# Mutating a nanobody against a CENP-V/GFA domain-containing protein

The target is a CENP-V/GFA domain-containing protein from leotiomyceta.

Target sequence: MATTGSCSCGNIKWAFSGEPIVSCICHCNRCKRSNGSLCSLNLIVPAPSFRLPSGTPKAFTTQGGSGADATSHFCENCGSQLYITSSAAPGLVIIKSGTIDDVGLLEEKFKPTVEIHCDSKLGFVPNLTATSFAGQMPR

Starting nanobody binder, numbered sequentially along the chain: QVQLVESGGGLVQAGDSLRLSCAASGRTEFIYIMGWFRQAPGKERERVASILVAVGETDYADSVKGRFTISRDNAKRTLYLQMNTLKPEDTAVYYCAARWLFGDWYWGQGTQVTVSS

All structures and binding effects described here are computed, and none is measured.

## 1. F30G and V55T

The binder's F30, in CDR1, rests against target M137, while its V55, in CDR2, touches target P46 and P48. Would I regret ordering F30G with V55T?

Prediction: Probably; binding gets worse.

The mutant cannot be placed reliably on the target. Glycine removes an aromatic ring and threonine brings a hydroxyl to a nonpolar contact, so either could be responsible. The starting sequence remains the working design.

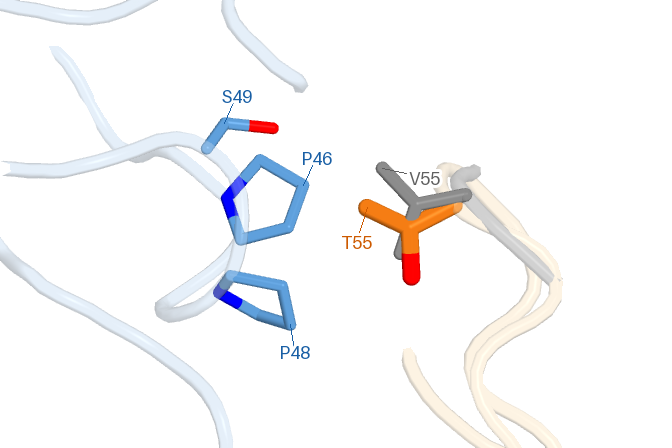
V55T overlaid on the earlier pose near target P46, P48 and S49, with the old side chain gray, the new one orange and target residues blue. Dashes in these pictures mark polar contacts in a single prediction; the text follows the consensus of the predictions, so the two can differ.

## 2. Y106E

In CDR3, the binder's Y106 lies against target R139 and hydrogen-bonds to its backbone. Does the Y106E mutant bind more or less avidly than the working design?

Prediction: Less avidly.

No dependable binding arrangement emerges, and the mutation is dropped. Glutamate might seem a natural partner for arginine, but the binder's D104 already forms a salt bridge with R139. Another negative charge nearby may be unwelcome.

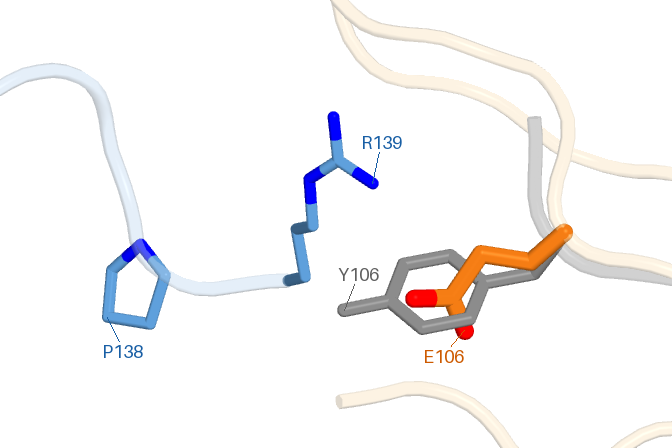
Y106E overlaid on the earlier pose, beside target P138 and R139.

## 3. L101K

The binder's L101, in CDR3, nestles against target I21, V22 and M137. Would one anticipate weaker binding from L101K?

Prediction: Yes, weaker binding is anticipated.

The mutant's position on the target is uncertain. Leucine's partners are all hydrophobic, so lysine would probably have to shed water from its charged tip with little in return. L101 stays.

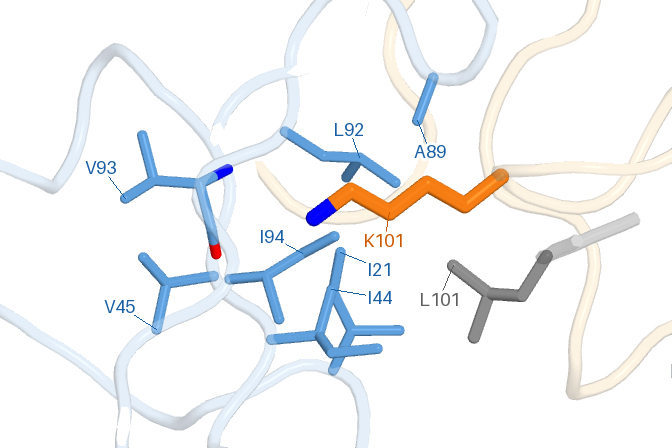
L101K overlaid on the earlier pose, among target residues including I21, I44 and L92.

## 4. L101Y

The same leucine, touching target I21, V22 and M137, now becomes aromatic. Would L101Y make the binder better?

Prediction: Probably not; it looks worse.

The modelled complex is too uncertain to assign contacts. Tyrosine is largely nonpolar, but its long, flat ring and hydroxyl may fit poorly in a space that suits compact, branched leucine. The working design is unchanged.

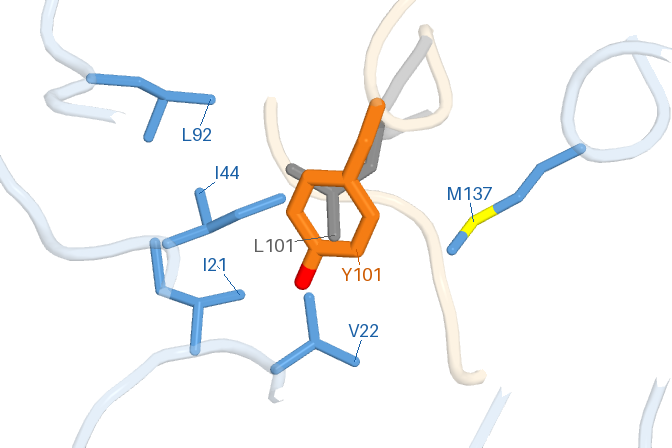
L101Y with target I21, V22, I44, L92 and M137.

## 5. W100I and G103Q

In CDR3, the binder's W100 leans on target M137 and P138, and its G103 only grazes target Q136. What is the expected outcome of W100I with G103Q?

Prediction: Probably unchanged binding.

I100 makes no lasting contact, whereas Q103 hydrogen-bonds to the backbone of target M137 and P138 and lies against P138 and R139. A gain at one position may offset a loss at the other, though neither is tested alone. Neither is carried forward.

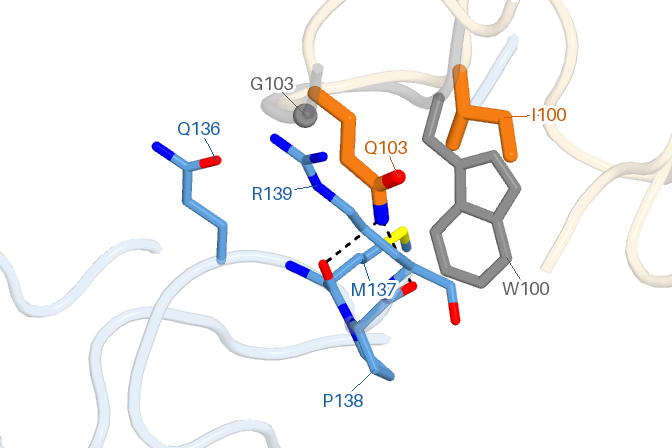
W100I and G103Q alongside target Q136, M137, P138 and R139.

## 6. F102Y

The binder's F102, in CDR3, sits among target C24, I44, I116, Q136 and M137. Is F102Y an order I would regret?

Prediction: Probably; binding weakens.

Adding just a hydroxyl leaves the binder without a convincing placement. In this mostly hydrophobic site, the group may lack room or a hydrogen-bond partner. F102 is retained.

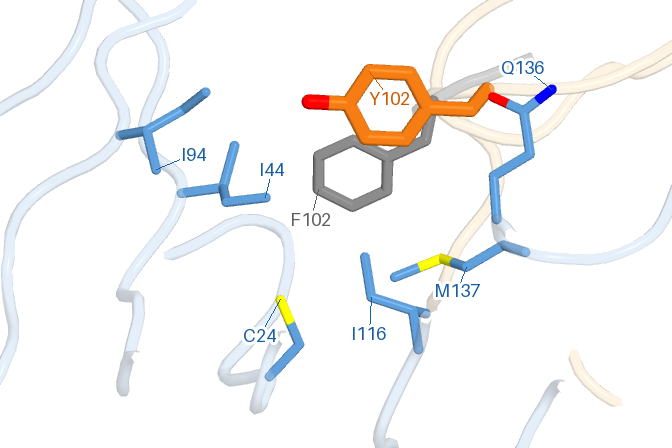
F102Y surrounded by target C24, I44, I94, I116, Q136 and M137.

## 7. L101D

The binder's L101, against target I21, V22 and M137, is replaced by an acid. Does L101D bind more or less avidly than the working design?

Prediction: Less avidly.

No trustworthy complex results, so leucine stays. Aspartate resembles leucine in outline, but its carboxylate is costly to bury. With both charges disfavored, this patch appears to need a nonpolar side chain.

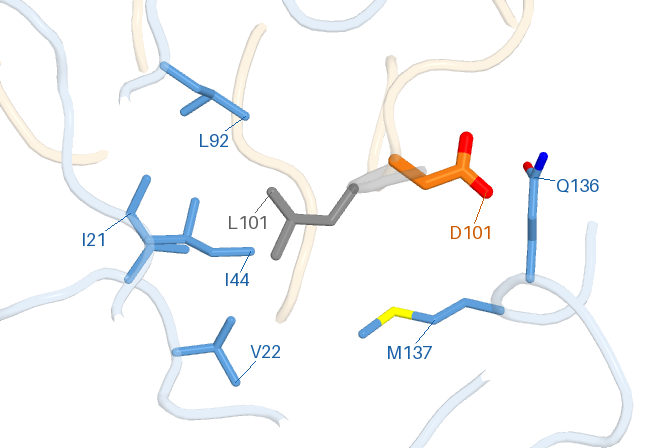
L101D overlaid on the earlier pose, near target I21, V22, I44, L92 and M137.

## 8. V55F and W100F

The binder's V55 meets target P46 and P48, and its W100 meets target M137 and P138. Should one anticipate weaker binding from V55F with W100F?

Prediction: Yes, binding is expected to weaken.

The model finds no clear way to seat this mutant. Phenylalanine could crowd the prolines at position 55, while at 100 it offers less surface than tryptophan and no side-chain hydrogen-bond donor. The effects cannot be separated, and both mutations are set aside.

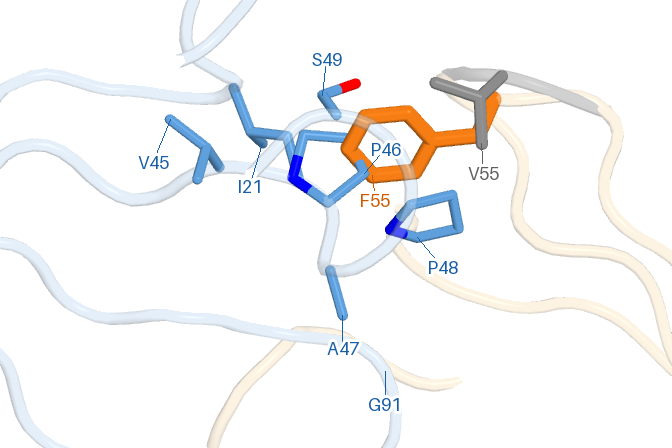
V55F overlaid on the earlier pose, near target residues including P46, P48 and S49.

## 9. R99S

The binder's R99, in CDR3, hydrogen-bonds to the backbone of A88 in a target loop. Would R99S improve the binder?

Prediction: Probably not; binding looks worse.

The mutant's docking is unresolved. Serine is probably too short to reach this loop, but the result does not distinguish losing the hydrogen bond from losing arginine's bulk. The starting sequence is still the working design.

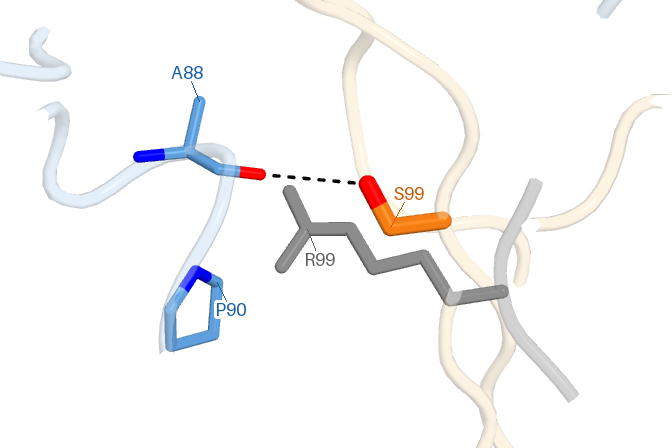
R99S beside target A88 and P90.

## 10. W100R

The binder's W100, which lies against target M137 and P138, is now changed on its own. What binding outcome is expected from W100R?

Prediction: Probably improved binding.

R100 keeps the contact with M137 and adds a hydrogen bond to the backbone of P138. Arginine plausibly suits the target's C-terminal tail because its carbon chain can lie along methionine while its tip donates to a backbone carbonyl. W100R enters the working design.

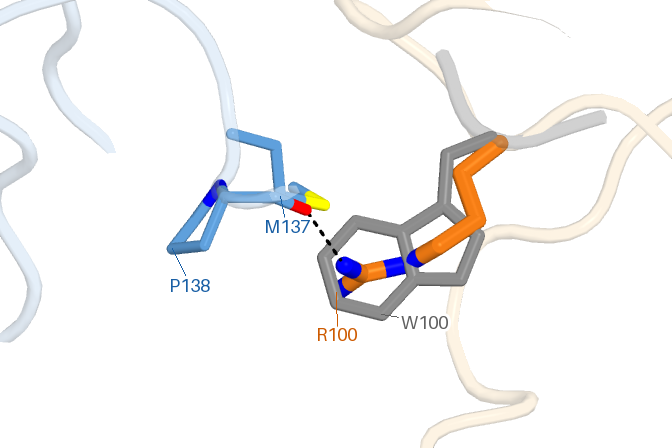
W100R next to target M137 and P138.

## 11. E29D

The binder's E29, in CDR1, has no persistent contact with the target. Would I regret ordering E29D?

Prediction: Not really; binding is about the same.

D29 also stays clear of the target. Shortening a side chain away from the interface while keeping its charge probably changes little that the target encounters. The working design keeps E29.

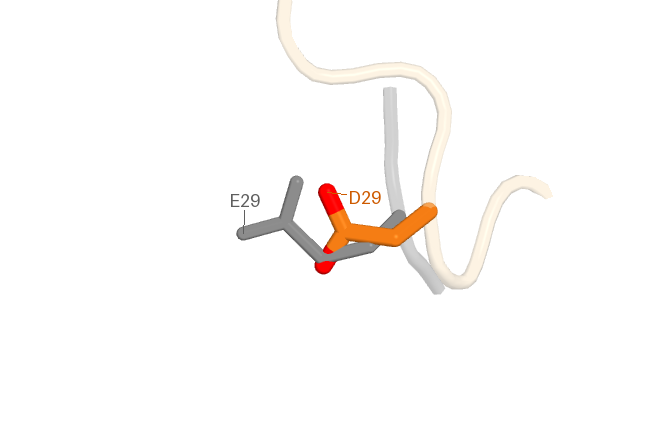
E29D, with no target residue close enough to be drawn.

## 12. I33M

The binder's I33, also in CDR1, does not consistently touch the target. Does I33M bind more or less avidly than the working design?

Prediction: More avidly.

M33 reaches target P90, which the neighboring binder residue Y32 also engages. Methionine is longer and more flexible than isoleucine, which likely lets it extend nonpolar surface to the proline ring. I33M joins W100R in the working design.

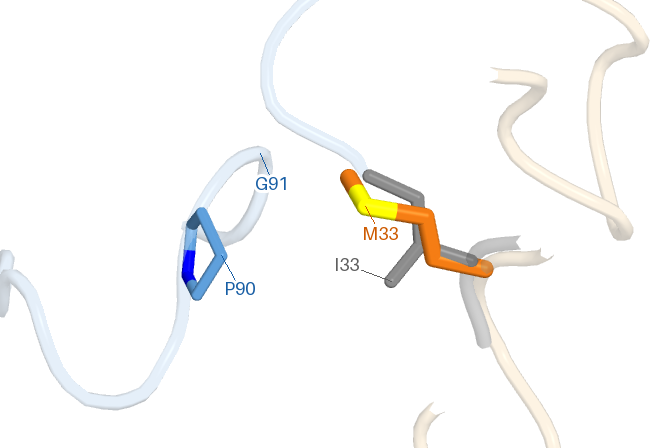
I33M near target P90 and G91.

## 13. A54Q and Y106V

The binder's A54, in CDR2, just brushes target P46, and its Y106 rests on target R139. Would one anticipate weaker binding from A54Q with Y106V?

Prediction: No; one would anticipate better binding.

Q54 hydrogen-bonds to the backbone of target E19 and touches I21. V106 loses hold of R139, but the binder's R100 shifts from M137 to R139, contacting it and bonding to its backbone. Binder L101 picks up M137, while L52 loses target G91 and F102 loses target C24.

Glutamine's reach is an attractive explanation, though this mutant alone cannot apportion credit. Both mutations are carried forward.

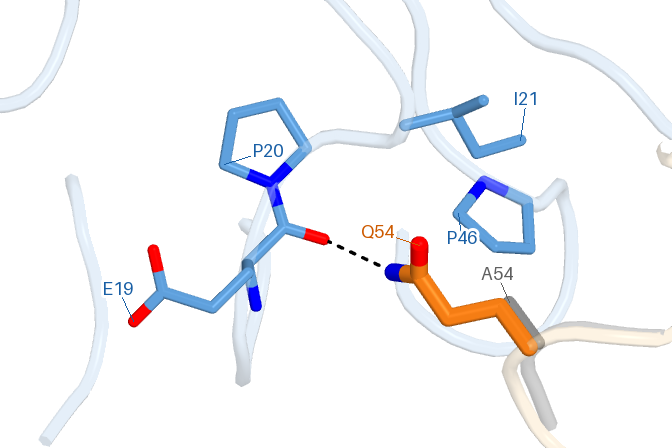
A54Q with target E19, P20, I21 and P46.

## 14. V106Y

The binder's V106 makes no regular target contact, and this mutant restores tyrosine while keeping Q54. Would V106Y make the binder better?

Prediction: Probably not; it looks unchanged.

Y106 again lies against target R139, binder R100 lets go of that residue, and binder F102 regains target C24 and M137. Positions 100 and 106 seem able to take turns engaging R139. Since either valine or tyrosine serves here, A54Q probably supplied the preceding gain. V106 stays.

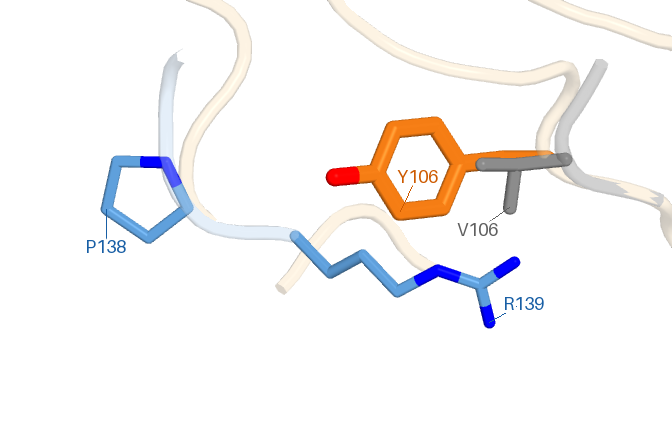
V106Y beside target P138 and R139.

## 15. V55W and R100F

The binder's V55 touches target P46. Its R100 hydrogen-bonds to the backbone of target P138 and R139 and lies along R139. What is the expected outcome of V55W with R100F?

Prediction: Probably greatly diminished binding.

No credible arrangement is found. Tryptophan may be too bulky beside P46, and phenylalanine cannot supply arginine's side-chain hydrogen bonds. As in mutant 8, both positions change together, so neither can be singled out. Both mutations are discarded.

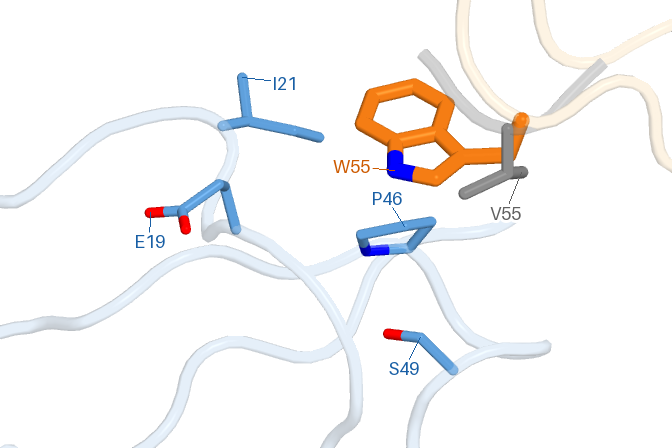
V55W near target E19, I21, P46 and S49.

## 16. L101M and F102Q

The binder's L101 contacts target I21, V22 and M137, and its F102 contacts target I44, I116 and Q136. Would I regret ordering L101M with F102Q?

Prediction: Very likely; binding gets much worse.

The model cannot settle on a complex. Methionine keeps position 101 nonpolar but alters its shape, while glutamine replaces a hydrophobic ring with a polar amide. The latter is the more drastic chemistry, although its share of the loss is unknown. L101 and F102 remain.

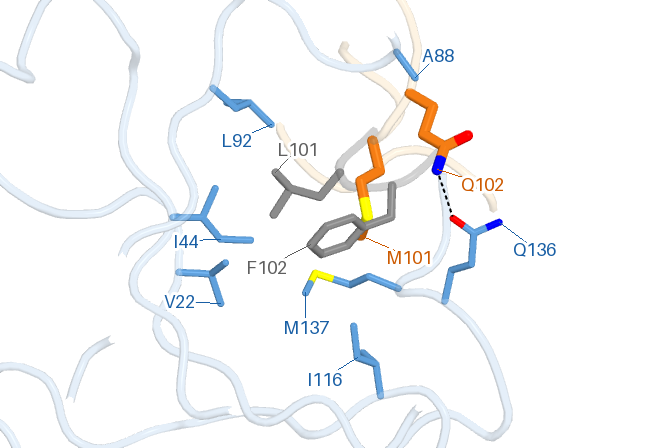
L101M and F102Q among target residues including V22, I44, I116 and M137.

## 17. F30G

The binder's F30 now rests against target V114 and M137. Does F30G alone bind more or less avidly than the working design?

Prediction: Far less avidly.

G30 no longer holds on to the target. Binder Q54 trades target I21 for P46, and binder F102 gains target C24 and M137, evidently without making up the loss. The ring probably provides important hydrophobic cover, and glycine may also loosen CDR1. F30G could therefore explain mutant 1, leaving the effect of V55T unknown. F30 is kept.

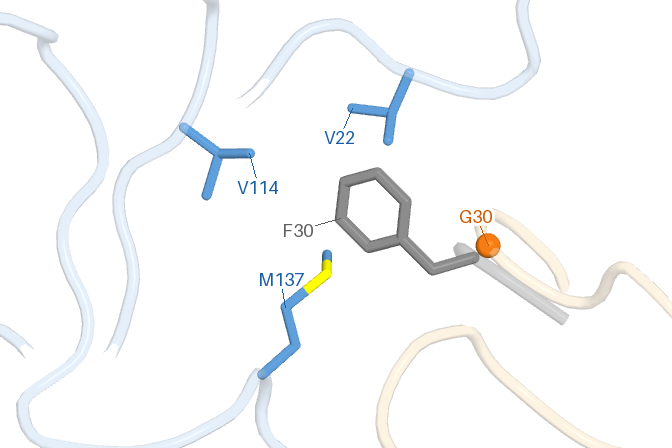
F30G with target V22, V114 and M137.

## 18. R99L

The binder's R99 hydrogen-bonds to the backbone of target A88 and now also touches P90. Would one anticipate weaker binding from R99L?

Prediction: No; stronger binding is anticipated.

L99 gives up the hydrogen bond but stays against P90. Elsewhere, binder M33 renews its contact with P90, Q54 gains target P46, and L101 exchanges target M137 for I44. Binder R100 loses its bond to the R139 backbone.

Given the result with serine, position 99 seems to need nonpolar bulk more than a hydrogen bond. Leucine provides that without a charge to accommodate. R99L is carried forward.

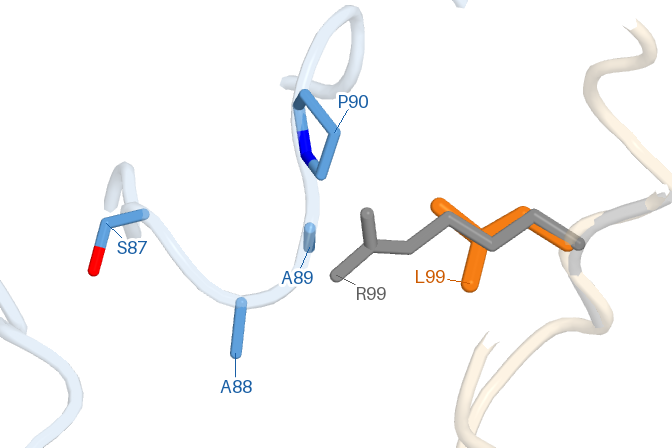
R99L beside target S87, A88, A89 and P90.

## What this target wants from a binder

The best design overall is mutant 18, carrying I33M, A54Q, R99L, W100R and Y106V. It is predicted to bind far better than the starting nanobody, and its interface is modelled with confidence.

Final sequence: QVQLVESGGGLVQAGDSLRLSCAASGRTEFIYMMGWFRQAPGKERERVASILVQVGETDYADSVKGRFTISRDNAKRTLYLQMNTLKPEDTAVYYCAALRLFGDWVWGQGTQVTVSS

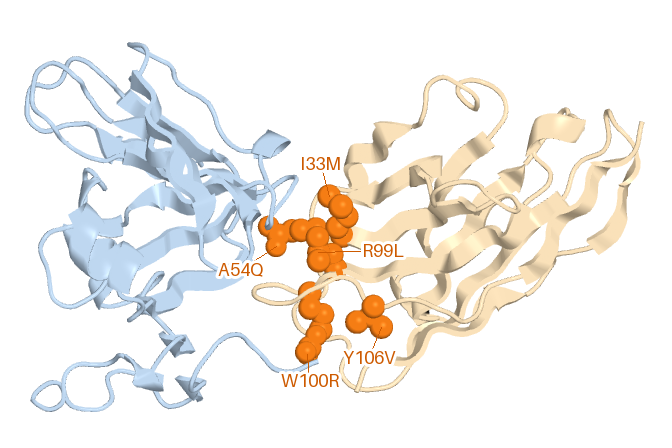
The whole final complex, with the target pale blue, the binder pale orange and side chains that differ from the start as orange spheres.

The predictions favor a hydrophobic core formed by binder L101 against target V22 and I44, binder F102 against target C24, I44, I116 and M137, and binder F30 against M137. They also favor medium-sized nonpolar side chains, binder M33 and L99, at target P90. Binder Y32 bonds to that proline's backbone but is never varied.

Around this core, the predictions favor long hydrogen-bond donors that reach the target's backbone: binder Q54 to E19 and binder R100 to P138. Target R139 forms a salt bridge with binder D104 and a backbone hydrogen bond with binder W105, both untested. Binder position 106 accepts valine or tyrosine, and position 29 either acid.

The predictions argue against charge or tyrosine at binder position 101, even an added hydroxyl at 102, glycine at 30, serine at 99 and glutamate at 106. Valine is the cautious choice at 55, beside target P46, although its replacements are only tested alongside other mutations.